Target, dynein regulatory complex protein 10 from Schizophora (possibly a single domain of it): MSNKNEYENAEMSAERAAQVASVMRIVNESIEKLKISLLIPRVLENPLTVRRHLKGTKYEKCWHTIQSFLIIKKTNEKKFNPEENLQLLQLIDMFHENYEMLHSLPDWLDELSDEDKSLLNAFTLLQNIAQERLSKSAMAELAKEKKIHQVYHDNEQMKKNIAEFQGKLHNQKINLRWKLAAKDGVIKKYEADLAFKKWDNNVRIREELVKSSRRIHNIHMASVIKQKELEEELERTKAAYEKMLKQNLLHEKEVRDEKNKLLLQLQALLKKFDQNIGEKIKENVYLQEEYDEQKKQFDEFLIEYQREEAEYEAIVKTKEEEDRRKHEERVMLFMMTRAAKIIQRAFRRYRRSKKKVEKKKGKKKRN

Starting design, a 73-residue minibinder: MSDEELEKEIVDTFAKILKILSSDELNSIETLEEIAEIFEKMPYLIAFIMARKNKKSLAKELDKLIEDYKKKN

Backbone model:
């Protein structure tokens, strides 16, 4: 049977299962570290509750890191502080090194916000995706034909790798020991320098406090003297103000008296003016009455004058009409005379015609 | 590091791990080591954001990356 895949899958599955188990342990630890990371705000908001729950457990010392961060955060609330960032990193390191203390804290995971719960769900889905993908043996069947030759080469390479890793481990242990010793030396140097600087700073601070205290005392004494000077000046100014107030009151009284005198003069002038106006009003009334009287006389005369003028105009008009009538009469007489002459001429012609006829008869008579 | 830069790094790292998990080359030790390193790194980044209380859109961006992965696979 060509089904060597089952044996090689079993050995490869065991090795891959160990590798996958190692990776999945890290992934599972990451999720647990995420869970405690999501609780950080609540832990920082409820420090007394956290202290109570951590007391008596192996995580009791972790409280000091939380307390240290909260103190620094309170001190520097308004400004960004690089020391706060360093303490934050230490806080996060503490939580992640001790992620199992999540089980010693209250069940705050049940009270996560919708946003935080979504975030946890996203990482849980990522965990599931990783487990599913790593469990697949997608390439195992393709590599089987090459494995007979590679197993031998891999074994020899592994032996070389083990020797190399053992050498590297040995060298790393030596290197780490040297690094730790060097760091210890540097740390001790810095601790000594820090202790000296703290001592020096305390001396300098103490000197500055004494100096500042003397300066404050001197300023205070100068202030007391200045206060006395200002109080004396205030009293002098007050006295001057009261003197000026008295002078102003006297001046105001003088001005008021002058005003009252001027008011009496004004009242006298107004009374004189009213008398003058009254005299002028009386003159006006008198003149108005006189004017009305003369106007009445004029109106009466005007009526008589108009009547006489009308009579005159009537006489003149009558005379003009008489003259026009006389003219018309003269014209009419002229016309009548002319007509009479025409009639006379016509009558004479008639009479002559008849007389001519009569003379003819008379001549015949003569009749 | 600003909060915006940190959120971008989280999203980019999340996208990176999804790309790695969708690849056909999950058998190499280097890929497994890279996966482990990313999963060790991510809770640290989240803890930093949680301590600053500034994570307004992060969950939505991660959900979108997961949805894109599911559509492709």

The site is a broad, largely hydrophobic surface built from target helices. One stretch runs from R16 to E45, a second includes L88, L89 and I92, and a third runs from E115 to just past R133. The binder has three helices. Helix 1 lies against the target around L126, helix 2 spans the first two stretches, and helix 3 follows the target from S118 to I129.

All structures and outcomes here come from computation, and no affinity has been measured. Each variant is built on and compared with the reference, the best design up to that point, which is initially the starting design.

## Variant 1: A51L and L62F

Both mutations enlarge a hydrophobic side chain. Binder A51, in helix 2, touches target L88, while binder L62, in helix 3, rests against target A122 and F123.

The pair is predicted to be harmless but no improvement, and the reference stays. L51 now also reaches target I40, P41 and I92, and F62 adds target L119. Meanwhile, the salt bridge from binder K53 to target E45 disappears, as does the contact of binder L58 with target L119. There seems to be room for larger residues, but the gains may be offset by these losses.

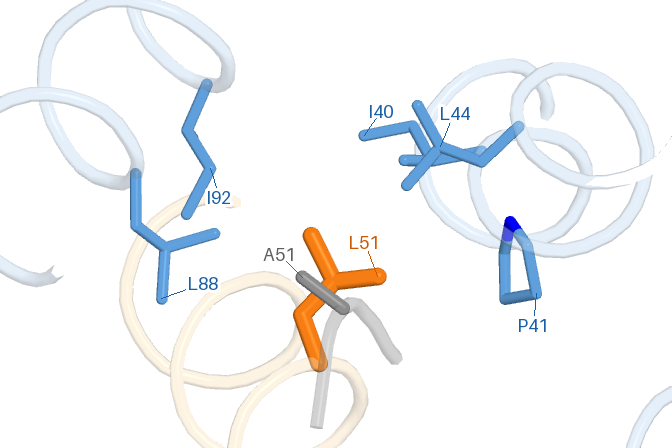
A51L beside target I40, P41, L88 and I92, with the old side chain in gray, the new one in orange and target residues in blue. These views use one predicted model apiece and draw its polar contacts as dashes; some don't hold up in repeat predictions, and the text doesn't count them.

## Variant 2: L26D and F39Y

Binder L26, in the loop after helix 1, leans on target R133 and makes a backbone hydrogen bond to target R16. Binder F39, in helix 2, sits among target V27, S30, L126 and A130.

Predicted affinity decreases, and both mutations are dropped. D26 only grazes R16 and loses R133, although both arginines could in principle pair with a carboxylate. Y39 gives up A130, gains I31 and F123, and hydrogen bonds to the target backbone at F123 and Q127. Lost hydrophobic contact in the loop or the cost of burying a hydroxyl could be responsible, but the two effects cannot be separated.

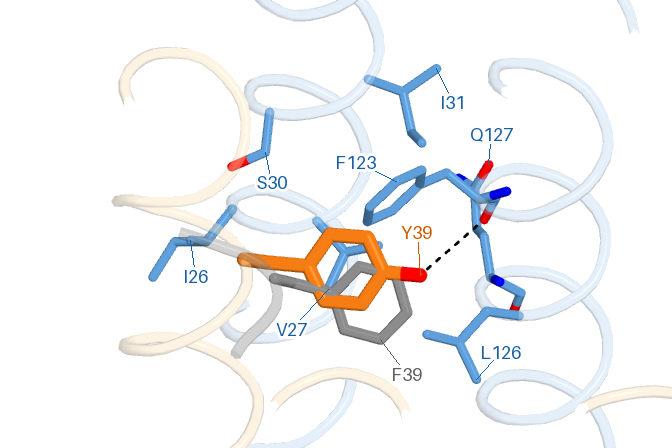
F39Y among target V27, S30, I31, F123, L126 and Q127.

## Variant 3: L18Y

Binder L18, in helix 1, contacts target L126. With tyrosine in its place, the modelled interface is about as good as before, so leucine stays.

Y18 keeps L126 and extends to target I129, while nearby binder L21 loses its packing against target R133. The ring probably redistributes contact over this patch more than it adds to it.

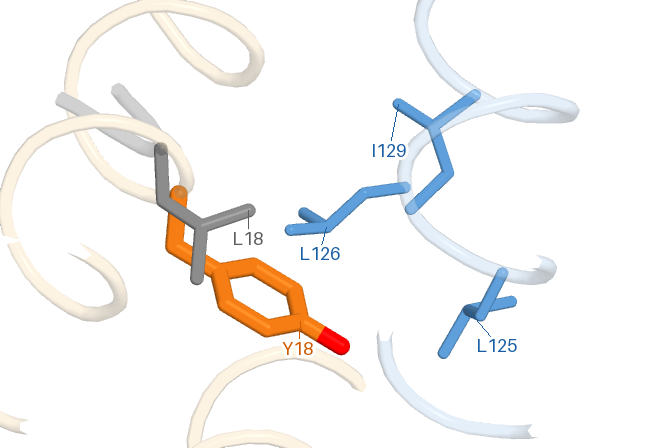
L18Y next to target L125, L126 and I129.

## Variant 4: P43T

Binder P43 lies within helix 2, facing target S30 and K33. Threonine here is predicted to be tolerated, with no gain, and is not kept.

T43 touches target S30 and L34 but leaves K33, and the backbone hydrogen bond between binder F39 and target S30 is lost. Replacing proline restores a backbone NH that can bond within the helix, yet this and the reach to L34 appear insufficient with a partly polar side chain.

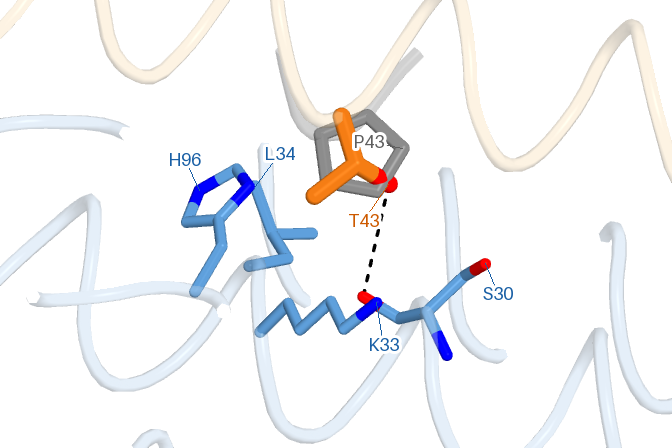
P43T with target S30, K33, L34 and H96.

## Variant 5: P43V and A51E

Valine replaces the proline facing target S30 and K33, and glutamate replaces the alanine touching target L88. Together they leave predicted affinity essentially unchanged, and the reference holds.

V43 retains S30 and K33 and adds target L34. E51 exchanges L88 for a salt bridge with target K73. Elsewhere in helix 2, Y44 loses target I92 and I46 loses target L119. Each mutation may be neutral, or one may cancel the other.

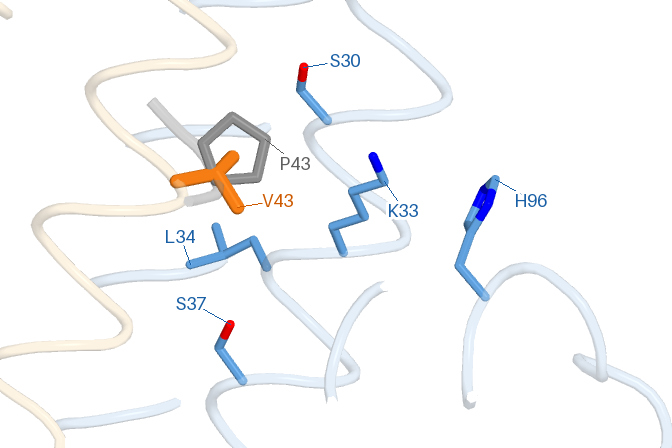
P43V with target S30, K33, L34, S37 and H96.

## Variant 6: Y69W

Binder Y69, near the end of helix 3, lies against target I129. Tryptophan is expected neither to enhance nor to reduce affinity appreciably, and is not adopted.

W69 keeps I129 and also meets target R133, with no other contacts changing. At the rim of the interface, the extra ring surface may stay too exposed to matter.

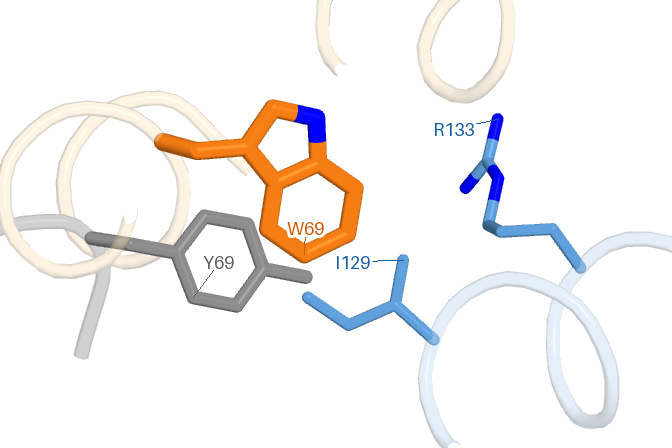
Y69W beside target I129 and R133.

## Variant 7: L21E and P43Q

Binder L21, at the end of helix 1, nestles against target I129, A130 and R133, and its backbone hydrogen bonds to R133. It becomes glutamate, while P43, opposite target S30 and K33, becomes glutamine.

The modelled interface deteriorates sharply, and the variant is discarded. The binder can no longer be placed reliably, so there are no new contacts to interpret. A charge against I129 and A130 is a plausible cause, though the longer, polar Q43 could also contribute.

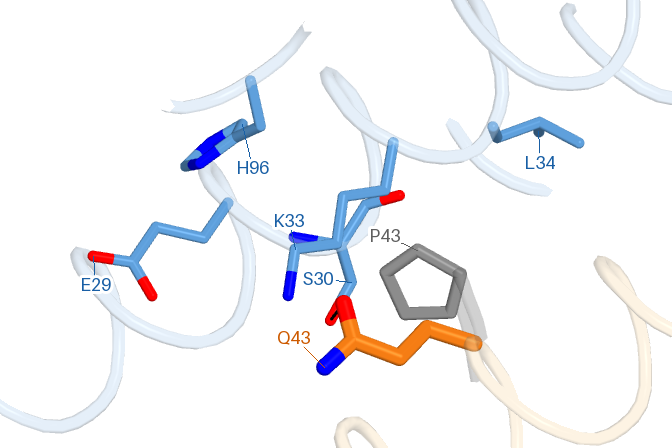
P43Q with target E29, S30, K33, L34 and H96.

## Variant 8: K55S

Binder K55, in the loop between helices 2 and 3, forms a salt bridge with target D116. Shortening it to serine is predicted to be harmless, though not helpful, and lysine remains.

S55 has no lasting contact with the target, while binder K56 now touches target E115. The salt bridge seems dispensable, as is common for exposed ion pairs that compete with water.

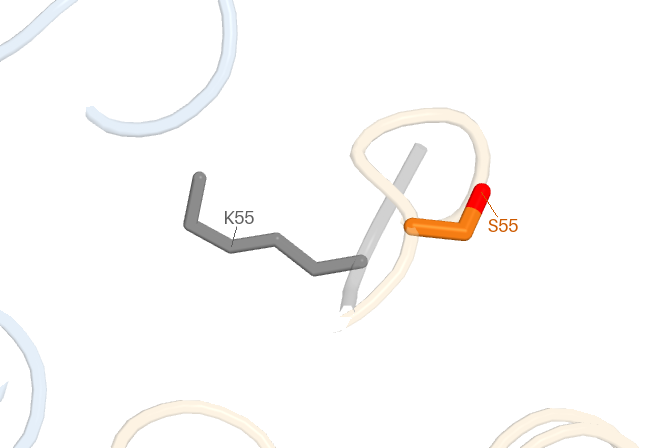
K55S, with the old binder superposed on the new pose and no target residue near enough to draw.

## Variant 9: L21E and M50W

Glutamate again replaces the leucine beside target I129, A130 and R133. It is paired with tryptophan in place of binder M50, which contacts target S37, L38 and P41 from helix 2.

This combination is predicted to be severely damaging and is not carried forward. E21 loses I129 and A130 and only brushes R133, and binder S23 loses its backbone hydrogen bond to that arginine. W50 keeps L38 and P41, gives up S37, and reaches target L119 and D116, hydrogen bonding to the latter.

Both large setbacks share L21E, which suggests that a nearby arginine cannot compensate for putting a carboxylate on a hydrophobic patch. L21E is never tested alone, however, so W50 is not cleared.

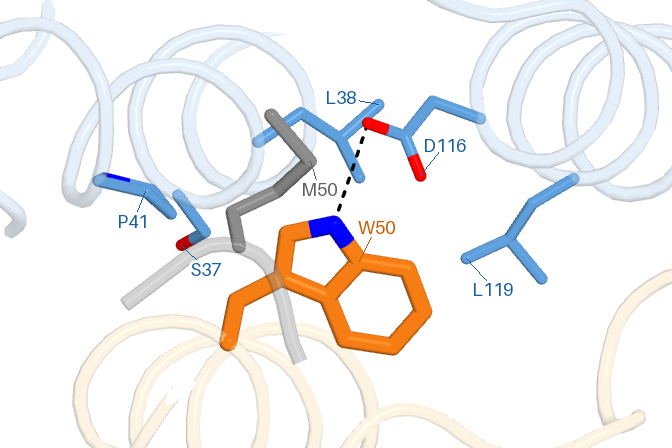
M50W among target S37, L38, P41, D116 and L119.

## Variant 10: L21Y

The same binder leucine, against target I129, A130 and R133, now becomes tyrosine. Predicted affinity hardly moves, and the reference is unchanged.

Y21 preserves the contacts with I129 and A130 and the backbone hydrogen bond to R133. It also touches target L126 and hydrogen bonds to its backbone. The position apparently accepts a larger residue, even one with a polar tip, if the hydrophobic patch stays covered.

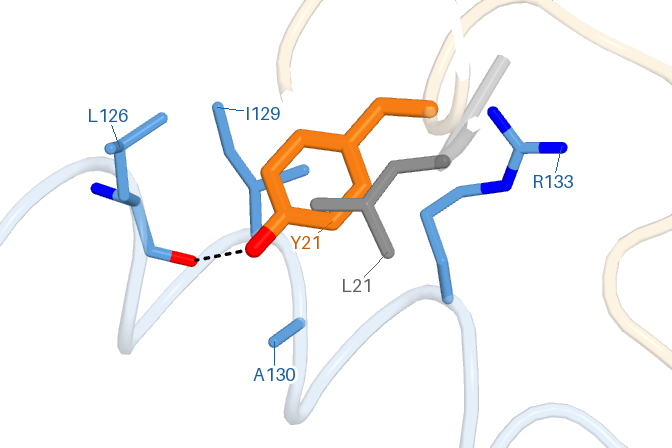
L21Y against target L126, I129, A130 and R133.

## Variant 11: D63Y

Binder D63, in helix 3, makes only marginal contact with target S118 and A122. With tyrosine there, the modelled interface improves, and this variant becomes the reference.

Y63 lies along target S118, A122 and L125. Binder Y44 also gains a hydrogen bond to target D93, but that bond appears in several variants that bring no benefit. More likely, the gain comes from replacing a poorly engaged charge with a neutral side chain that sits closely against the target helix.

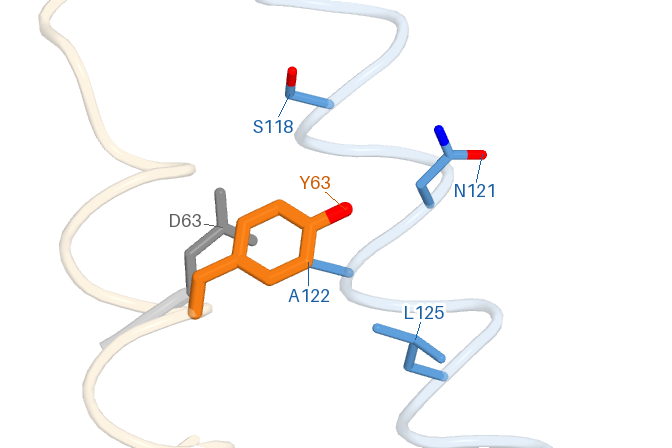
D63Y along target S118, N121, A122 and L125.

## Variant 12: F48I

Binder F48, in helix 2, covers target L88, L89 and I92. The smaller isoleucine is predicted to be tolerated without being advantageous, so the D63Y reference stands.

I48 retains only I92, but binder Y44, a helical turn away, regains contact with target L89. That neighbour may partly make up for the missing ring.

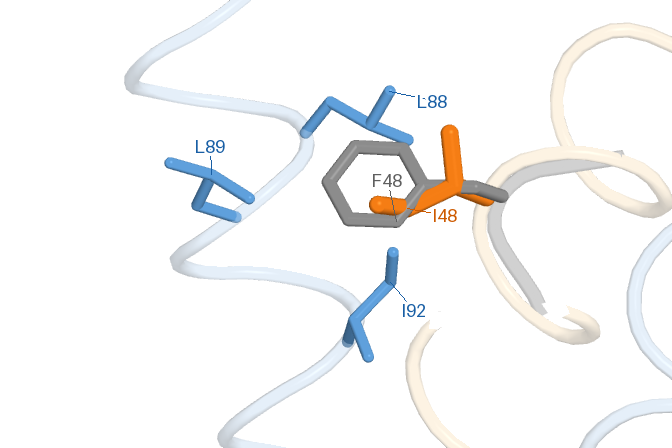
F48I facing target L88, L89 and I92.

## Variant 13: Y63N

The newly adopted binder Y63, which touches target S118, A122 and L125, becomes asparagine. The modelled interface neither improves nor deteriorates noticeably, and tyrosine is retained.

N63 loses L125 but keeps A122 and hydrogen bonds to S118, including its backbone. Binder L58, A59 and L62 all gain contact with target L119. An aromatic ring therefore seems unnecessary. Tyrosine and asparagine both engage S118 and A122, and both lack aspartate's charge, which may be unwelcome near target E115 and D116.

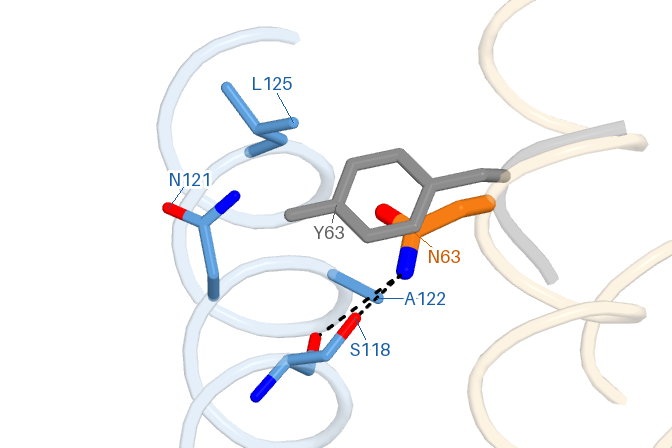
Y63N with target S118, N121, A122 and L125.

## Variant 14: K41M and P43V

Both mutations fall in helix 2. Binder K41 has no persistent target contact. In the current reference, P43 touches target S30 and K33 and has a backbone hydrogen bond to target S37.

Predicted affinity increases, and both mutations join D63Y in the new reference. M41 likewise makes no lasting target contact, while V43 meets S30, K33 and L34. Binder F39 loses its backbone hydrogen bond to S30 but gains target F123, and binder K56 and L58 gain target L119.

Better hydrophobic packing around valine is a plausible reason, but this variant alone cannot divide the credit. P43V brought no gain in variant 5, where it was paired with A51E and the binder still had D63.

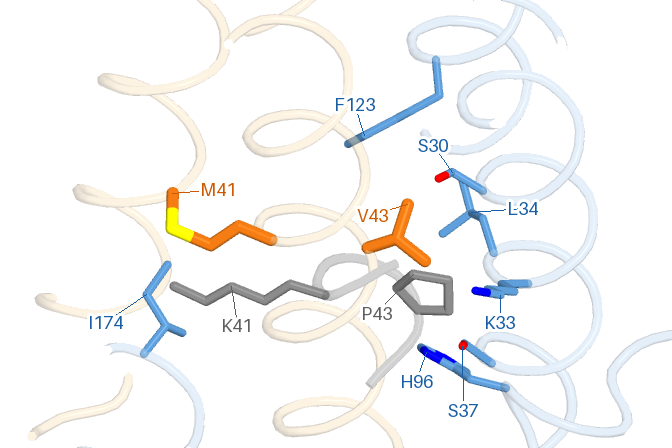
P43V and K41M, with target residues including S30, K33, L34, S37 and F123.

## Variant 15: V43P

Binder V43, against target S30, K33 and L34, reverts to proline while M41 and Y63 stay. The reversion is expected to reduce affinity, so valine is kept.

P43 loses L34, and the contacts of binder F39 with target F123 and binder K56 with target L119 also go. The backbone hydrogen bonds to target S30 and S37 return, without making up the difference.

This isolates a predicted benefit of valine in this background. It probably combines a more regular helix with a nonpolar surface against L34. Merely reaching L34 is not enough, since threonine does so in variant 4 without a gain. Whether M41 adds anything remains unclear.

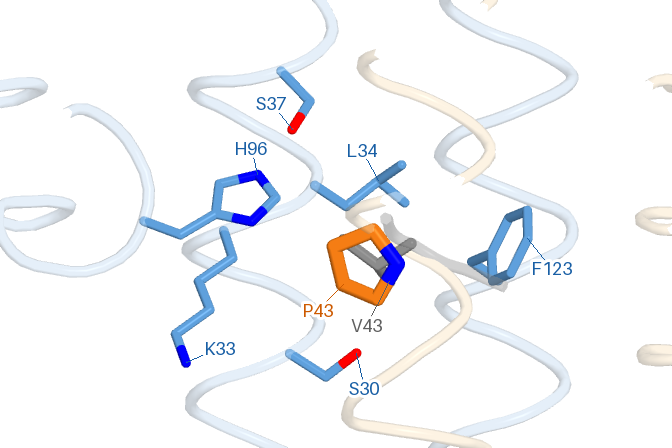
V43P with target S30, K33, L34, S37, H96 and F123.

## The resulting design

The best design overall is variant 14, carrying K41M, P43V and D63Y. Its interface is predicted with confidence and improves on that of the starting design.

Final sequence: MSDEELEKEIVDTFAKILKILSSDELNSIETLEEIAEIFEMMVYLIAFIMARKNKKSLAKELYKLIEDYKKKN

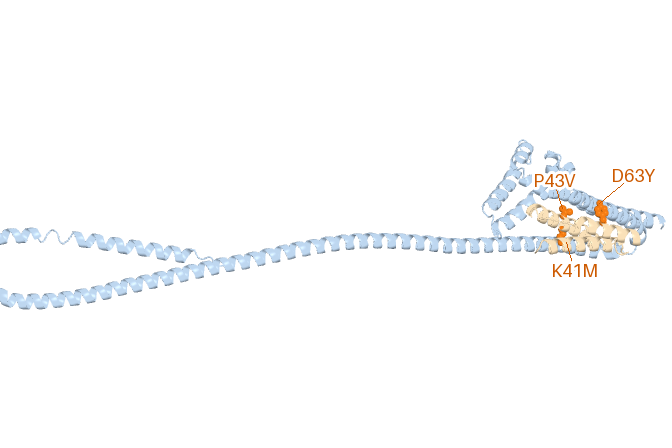
The whole final complex, with the target in pale blue, the binder in pale orange and side chains that differ from the start as orange spheres.

## What the target wants

The predictions favor broad hydrophobic coverage of the target helix from L119 to A130. Binder F14, I17, L18, L21, F39, M42, I46, L62 and I66 supply it, though most are never mutated and their role is inferred from contacts. Helix 2 extends the interface, with Y44, A47 and F48 around target I92 and M50 at target L38 and P41.

At binder position 43, the models prefer valine to proline against target S30, K33 and L34, at least alongside M41 and Y63. Position 63 suits a neutral residue that engages target S118 and A122, with tyrosine and asparagine performing similarly. Position 21 suits leucine or tyrosine, covering target I129 and A130 while the backbone bonds to R133.

The predictions argue against swapping hydrophobic residues for acids near target R133, as in L21E and L26D, although each is seen only alongside another mutation. Extra bulk at binder positions 18, 51, 62 and 69 brings no predicted gain in the variants tried, and the salt bridge from K55 appears expendable.